The target was the large ribosomal subunit protein uL23 from Thermoprotei.

Target sequence: MSSPIRRFVLTEKALMLAERENKITLIVDRSATKKTIKDEVERLYGVKVSYVNTMITPRGEKKAVVKLAPEHNAFDLLSRLGLL

Starting nanobody, numbered sequentially along the chain: QVQLVESGGGLVQPGGSLRLSCAASGFPFDEDGLAIMGWFRQAPGQGLEAVAAISYSGSTTYYADSVKGRFTISRDNSKNTLYLQMNSLRAEDTAVYYCAAIGPEVDVYPPEYDYWGQGTLVTVSS

The predicted pose of the binder on its target:
């Protein structure tokens, strides 16, 4: 079964959310639920997720903003992935 | 297509300085441009090492521990140019330096920089 997670969003706002609010920003499948997004982030990256917010962008994509549990650091995660 | 062209490499003595430039062209004309630009290097017989990275506005930067305090990354978005100021150079800084960039979104598997230059050689030698 393919992952519902498709892309990291790395805009200035997304990077600020990671640094200041411990949140990562993703593009996910339109059919993905907050639960499936949380479970997959936890599985793929070995982190705990506090909550997920989703929205539909003007381009029709589903965007998820994922708050990591306080024992994890979103900016460090992006660095481990080689993005920063 | 996005093209990245490095310049400014050369031979320099230990303790010296060099400034690398990377001219970016052919990028998408959307509002975000190239979201992250960075410098990577590869010494002879070594793997590729991330040196520094910078966000579009310059508000977020990354430096490898080996270069902190000696190297400064910057970008001039009006000229679509990335810079690396390298001070207090050491022999271990000898490498081919690559400019790299990614757009505002990157695939999660595997997350990699999308665009790469051809590299510029820096040699630090007596």

All structures and changes in binding described here were computed predictions, not measurements.

## Round 1: V108L

After V108L, the binder was predicted to hold the target far more loosely than the starting design, which remained the current lead. In the binder's CDR3 loop, Val108 had nestled against target Ile5, Arg6, Arg7 and Phe8, pairing its backbone with that of Arg6. With leucine, no reliable complex emerged. Both residues are hydrophobic, so size or shape was the likely problem.

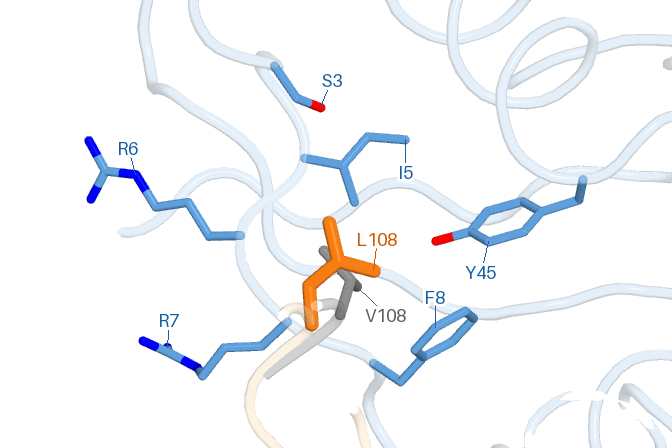
V108L, with the old side chain in gray, the new one in orange and target residues, including Ile5, Arg6, Arg7 and Phe8, in blue. Only one of the repeated predictions is pictured each time, with dashes for its possible hydrogen bonds; the discussion ignores those that don't recur across predictions.

## Round 2: T60L and V106I

Once T60L and V106I were introduced, binding was expected to stay about level with the current lead, and neither was kept. Binder Ile106 reproduced valine's backbone hydrogen bond to target Phe8 and its packing against Phe8, Leu10 and Leu83. In CDR2, position 60 traded target Phe75 and Leu84 for Leu15, Met16 and Glu19. Both sites appeared to tolerate a larger aliphatic group.

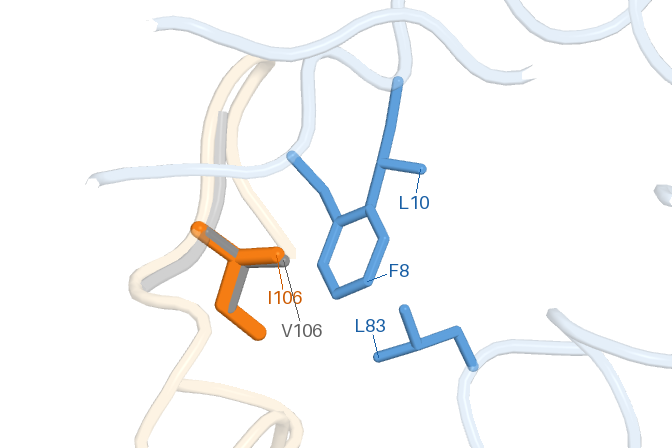
V106I beside target Phe8, Leu10 and Leu83.

## Round 3: T60N and D107F

In the variant with T60N and D107F, predicted binding was weaker than in the current lead. Binder Thr60 had rested on target Phe75 and Leu84, while binder Asp107 only grazed target Arg6 and Arg7. Polar asparagine may have suited the hydrophobic patch poorly, but the variant could not be placed with confidence, and either mutation could have been responsible.

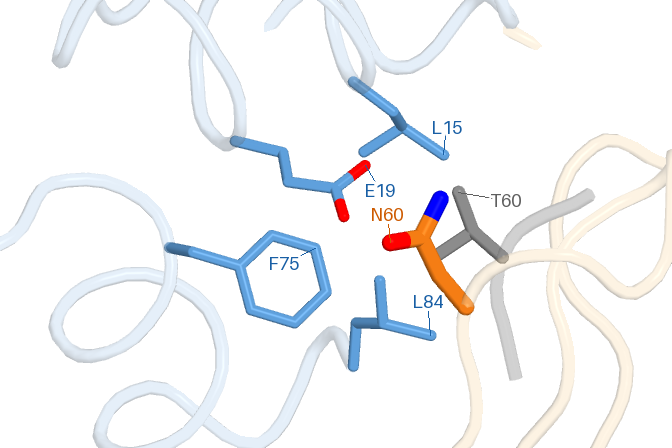
T60N with target Leu15, Glu19, Phe75 and Leu84.

## Round 4: S55D and T60N

After S55D and T60N, the modelled hold on the target was much looser than the current lead's, with no dependable bound structure. Binder Ser55, in CDR2, had hydrogen-bonded to target Glu12. Aspartate replaced that donor with a negative charge, probably repelling the glutamate, although T60N may have contributed.

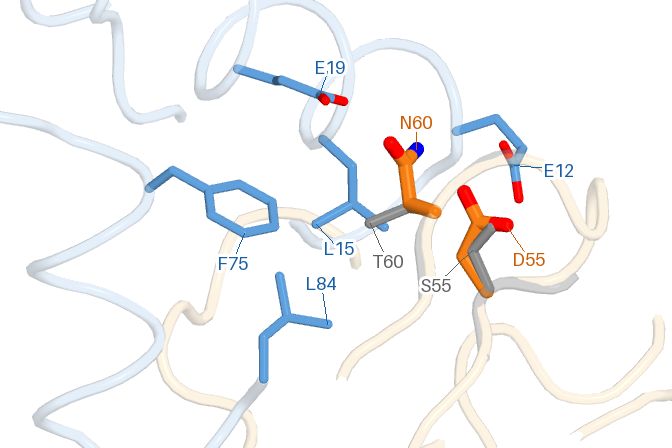
S55D and T60N laid onto the earlier pose, near target Glu12, Leu15, Phe75 and Leu84.

## Round 5: Y62F and V106D

With Y62F and V106D in place, binding was expected to fall far below the current lead's, and the binder's position became uncertain. Binder Tyr62 had touched target Leu84, and binder Val106 had sat among target Phe8, Leu10 and Leu83. Burying a charge there plausibly cost more than losing a tyrosine hydroxyl, but neither mutation was tried alone.

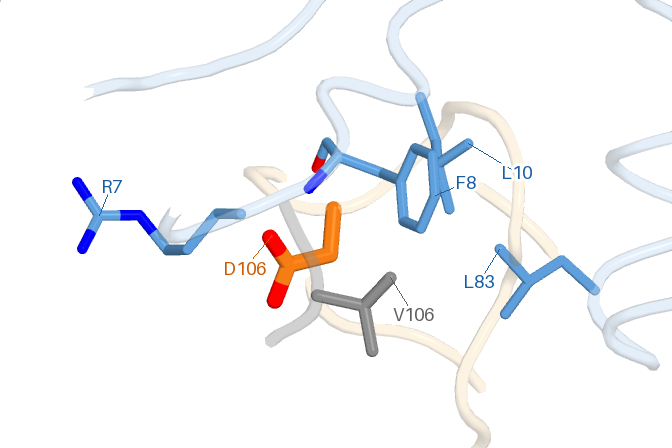
V106D laid onto the earlier pose, with target Arg7, Phe8, Leu10 and Leu83.

## Round 6: G33D and S57G

In the variant with G33D and S57G, computed binding was stronger than in the current lead, so both were carried forward. Binder position 33, in CDR1, had no lasting target contact before or after. Binder Gly57 lost serine's side-chain hydrogen bond to target Glu12 but kept the backbone one, and binder Ser59 added a backbone bond to the same glutamate. Glycine's flexibility may have helped CDR2 curl around Glu12, though its effect was not isolated.

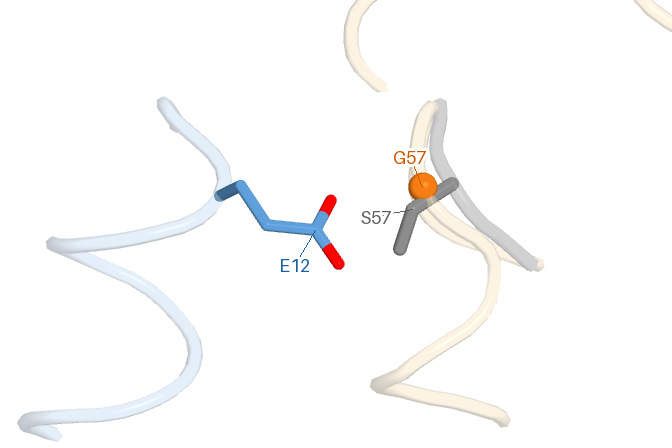
S57G beside target Glu12.

## Round 7: V108W and Y109N

After V108W and Y109N, the binder was predicted to grip far more loosely than the current lead, and no trustworthy complex emerged. Binder Val108 had fitted against target residues Ile5 to Phe8, whereas binder Tyr109 merely brushed target Ser3. Since even leucine had been poorly tolerated at 108, bulky tryptophan was the likelier cause.

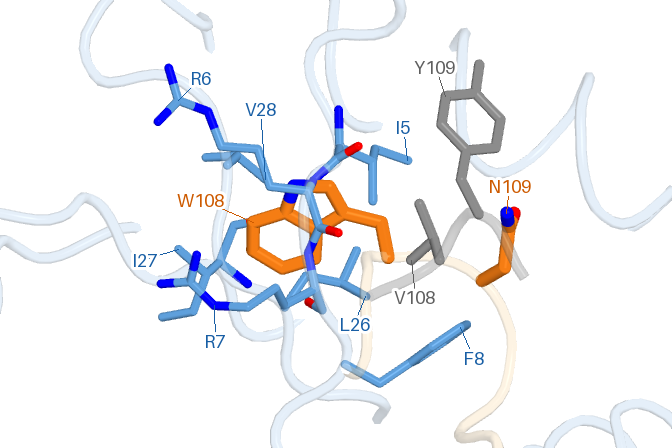
V108W and Y109N overlaid on the earlier pose, near target Ile5 to Phe8 and Leu26 to Val28.

## Round 8: S55N and Y62F

Once S55N and Y62F were made, binding was expected to decrease sharply relative to the current lead. Binder Ser55 had bonded to target Glu12 and binder Tyr62 had leaned on target Leu84, but the new contacts could not be assigned reliably. Asparagine can donate hydrogen bonds, yet its longer reach may have spoiled the geometry. A cost from Y62F also remained possible.

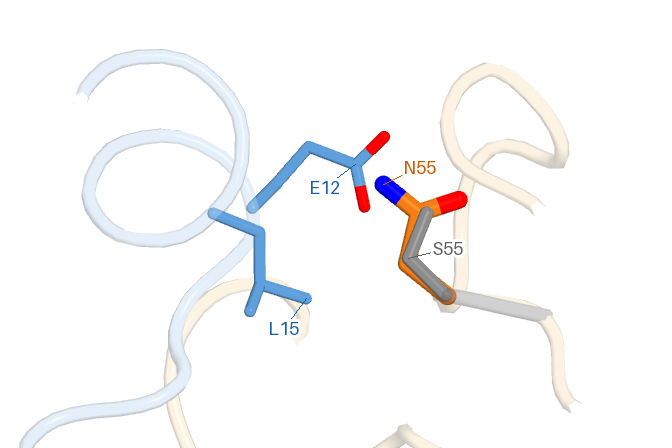
S55N overlaid on the earlier pose, with target Glu12 and Leu15.

## Round 9: Y109N and P111M

In the variant with Y109N and P111M, predicted binding was far weaker than in the current lead, without a convincing bound arrangement. Binder Pro111 had packed against target Leu83, while binder Tyr109 scarcely reached target Ser3. Losing proline's rigid ring may have loosened CDR3. However, both variants containing Y109N fared badly, so that mutation could not be excused.

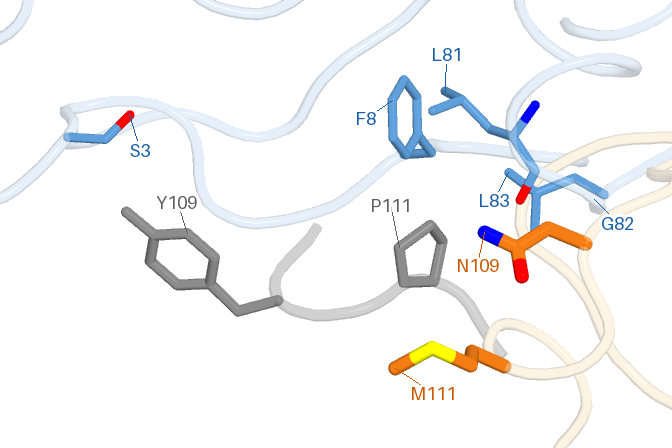
Y109N and P111M laid onto the earlier pose, near target Ser3, Phe8, Leu81 and Leu83.

## Round 10: S55E and Y56N

After S55E and Y56N, the computed hold was far looser than the current lead's, and the complex was poorly defined. Binder Ser55 and the backbone of binder Tyr56 had both hydrogen-bonded to target Glu12. A backbone bond can survive a side-chain swap, so suspicion fell mainly on the glutamate at 55, which would have faced another acid.

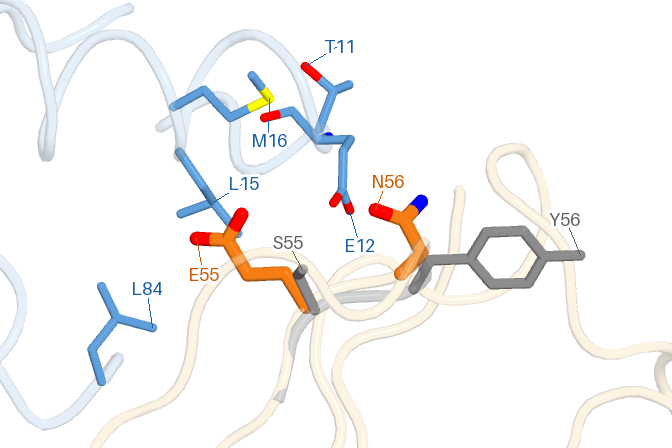
S55E and Y56N overlaid on the earlier pose, near target Thr11, Glu12, Leu15 and Met16.

## Round 11: S55T and S59D

With S55T and S59D, binding was expected to drop steeply from the current lead, and no placement was reliable. Both binder serines had bonded to target Glu12. Threonine kept a hydroxyl but added a methyl group that may have crowded the site, while aspartate brought a potentially repulsive charge. The two effects could not be separated.

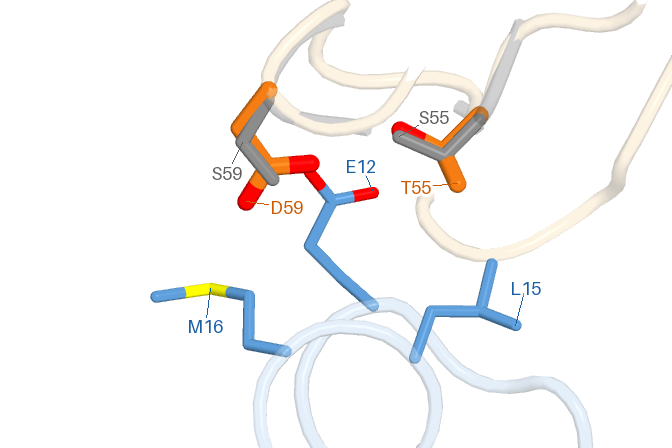
S55T and S59D laid onto the earlier pose, with target Glu12, Leu15 and Met16.

## Round 12: T60V

In the T60V variant, predicted binding was stronger than in the current lead, which it replaced. By this stage, binder Thr60 lay against target Leu15 and Phe75. Valine kept both and added Met16. Binder Ala53, Ser59 and Tyr62 also gained contacts with target Leu84, Met16 and Ser79, respectively. Valine has threonine's shape with a methyl in place of the hydroxyl, which probably matched this nonpolar surface better.

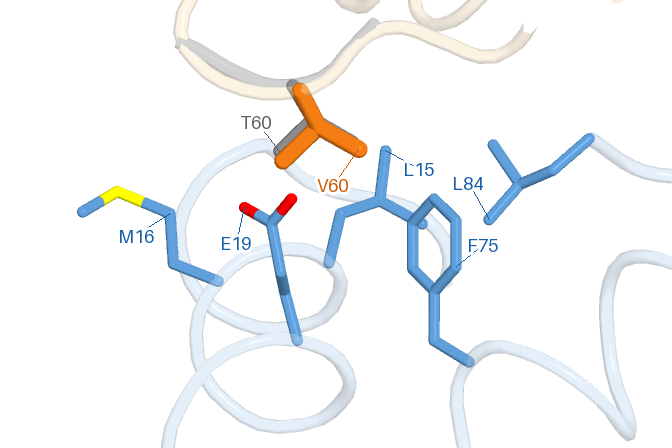
T60V among target Leu15, Met16, Glu19, Phe75 and Leu84.

## Round 13: S59R

After S59R, the binder was predicted to hold on about as tightly as the current lead, which was retained. Arginine lost serine's side-chain hydrogen bond to target Glu12 but kept the backbone bond and lay against Glu12 and Met16. It also approached the like-charged target Arg20, and binder Tyr62 left target Ser79. Gains and losses may have cancelled.

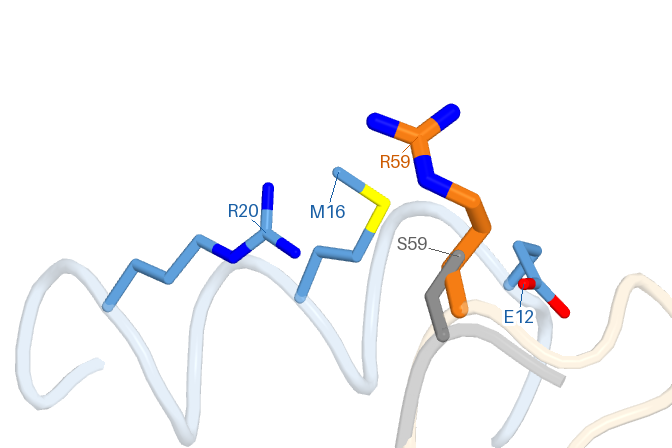
S59R with target Glu12, Met16 and Arg20.

## Round 14: P104Y

Once P104Y was introduced, binding was expected to decrease relative to the current lead. In CDR3, Tyr104 preserved proline's backbone pairing with target Leu10 and added contact with Thr11, while binder Tyr109 settled against target Ser3. These extra contacts did not explain the decline. Proline may have helped by holding the loop in shape.

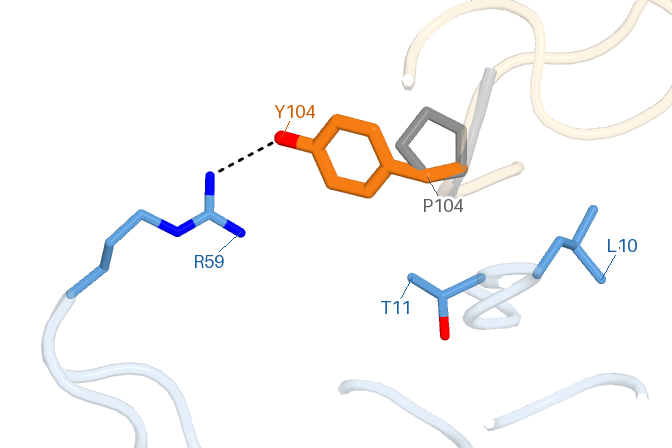
P104Y beside target Leu10, Thr11 and Arg59.

## Round 15: V108E

In the V108E variant, modelled binding was far weaker than in the current lead. Glutamate kept neither valine's packing along target Ile5 to Phe8 nor its backbone bond to Arg6. Binder Tyr62, Ile102 and Glu105 also lost contact with target Ser79, Leu10 and Val9, respectively. Despite the nearby target arginines, the site apparently needed a compact nonpolar group more than an opposite charge.

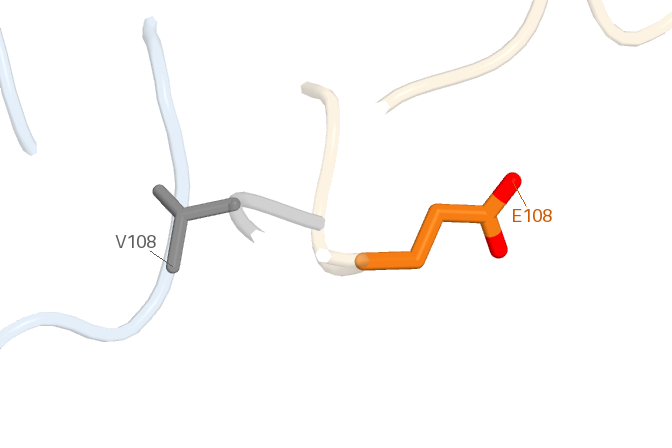
V108E, with the old binder laid onto the new pose.

## Round 16: P104Y and V108Y

After P104Y and V108Y, the predicted grip was far looser than the current lead's. Binder Tyr104 behaved as in round 14. Binder Tyr108 kept the backbone bond to target Arg6 but exchanged Arg7 and Phe8 for Ser3 and Leu44. P104Y alone had cost less, so V108Y appeared to add harm, perhaps because its ring could not occupy valine's niche.

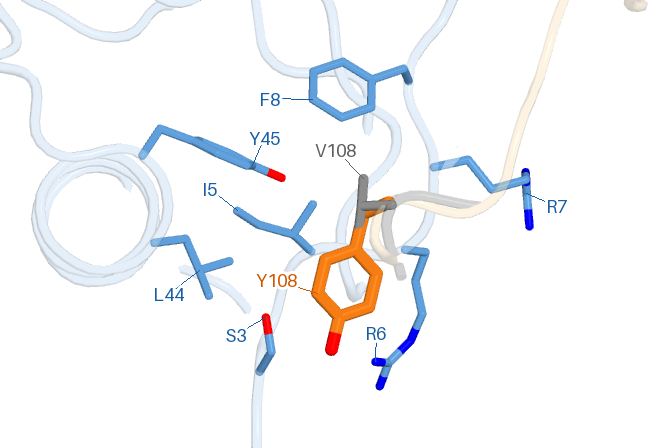
V108Y near target Ser3, Ile5 to Phe8, Leu44 and Tyr45.

## Round 17: D33Y and P110Y

With D33Y and P110Y in place, binding was expected to increase greatly, and this variant became the current lead. Neither binder position touched the target steadily, before or after. Binder Tyr109, however, gained packing against target Ser3 and a hydrogen bond to Glu40, while binder Glu105 lost contact with target Val9. Replacing the proline may have repositioned its neighbour, but the contacts did not clearly explain so large a gain or show which mutation produced it.

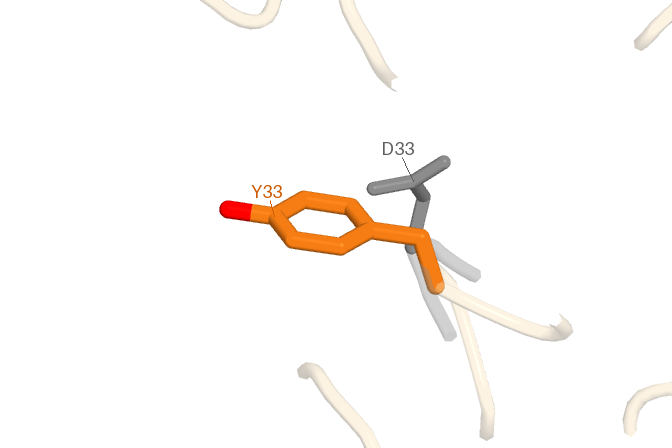
D33Y on the binder, with no target residue near enough to draw.

## Round 18: Y109L

In the Y109L variant, predicted binding was about as strong as in the current lead, so tyrosine stayed. Binder Tyr109 had hydrogen-bonded to target Ser3 and Glu40 and packed against Ser3 and Leu44. Leucine gave up all of this, while binder Glu105 regained target Val9. The tyrosine's contacts therefore seemed dispensable, and were unlikely to account for the previous gain by themselves.

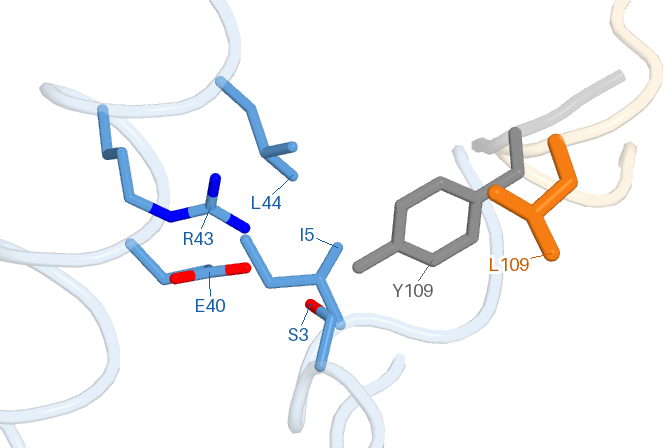
Y109L with target Ser3, Ile5, Glu40, Arg43 and Leu44.

## Round 19: I102L and Y113V

After I102L and Y113V, the binder was predicted to hold on more loosely than the current lead, and neither was kept. Position 102, in CDR3, shifted from target Leu10 to Leu83. Binder Tyr113 had packed against target Leu83 and hydrogen-bonded to its backbone, whereas the short, nonpolar valine did neither. Binder Val106 and Pro111 also lost packing with target Phe8 and Leu83, respectively, suggesting that the pair unsettled this hydrophobic cluster.

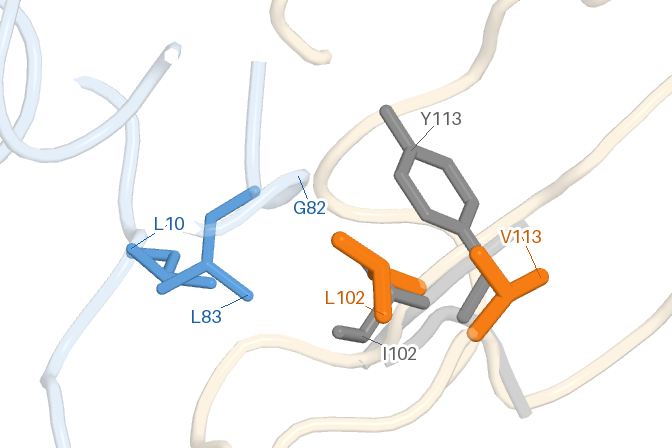
I102L and Y113V beside target Leu10, Gly82 and Leu83.

## The final design and the target's preferences

The best design was the round 17 variant. It differed from the start by G33Y, S57G, T60V and P110Y, and was predicted to bind far more strongly.

Final sequence: QVQLVESGGGLVQPGGSLRLSCAASGFPFDEDYLAIMGWFRQAPGQGLEAVAAISYGGSVTYYADSVKGRFTISRDNSKNTLYLQMNSLRAEDTAVYYCAAIGPEVDVYYPEYDYWGQGTLVTVSS

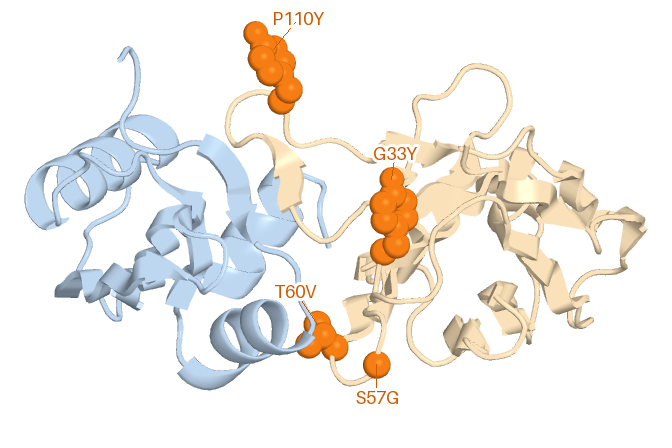
The whole final complex, with the target in pale blue, the binder in pale orange and side chains that differ from the start as orange spheres.

The predictions favored a CDR3 whose backbone at positions 104, 106 and 108 paired with target Leu10, Phe8 and Arg6. Proline was preferred to tyrosine at 104, valine or isoleucine suited 106, and valine outperformed every larger or charged replacement tried at 108. Binder Ile102, Pro111 and Tyr113 completed the packing around target Leu10 and Leu83, although they were changed only in double mutants. Tyrosines at binder positions 33 and 110 were favored as a pair despite lacking steady contacts, and 109 accepted tyrosine or leucine.

In CDR2, the predictions favored hydrogen-bond donors around target Glu12, with serine at 55, glycine compatible with 57, and serine or arginine at 59. Valine at 60 suited the nonpolar patch of target Leu15, Met16, Phe75 and Leu84. With the caution that much of the evidence came from paired mutations, the changes to avoid were replacing binder Ser55, placing acids near target Glu12 or at binder positions 106 and 108, and adding bulk at 108.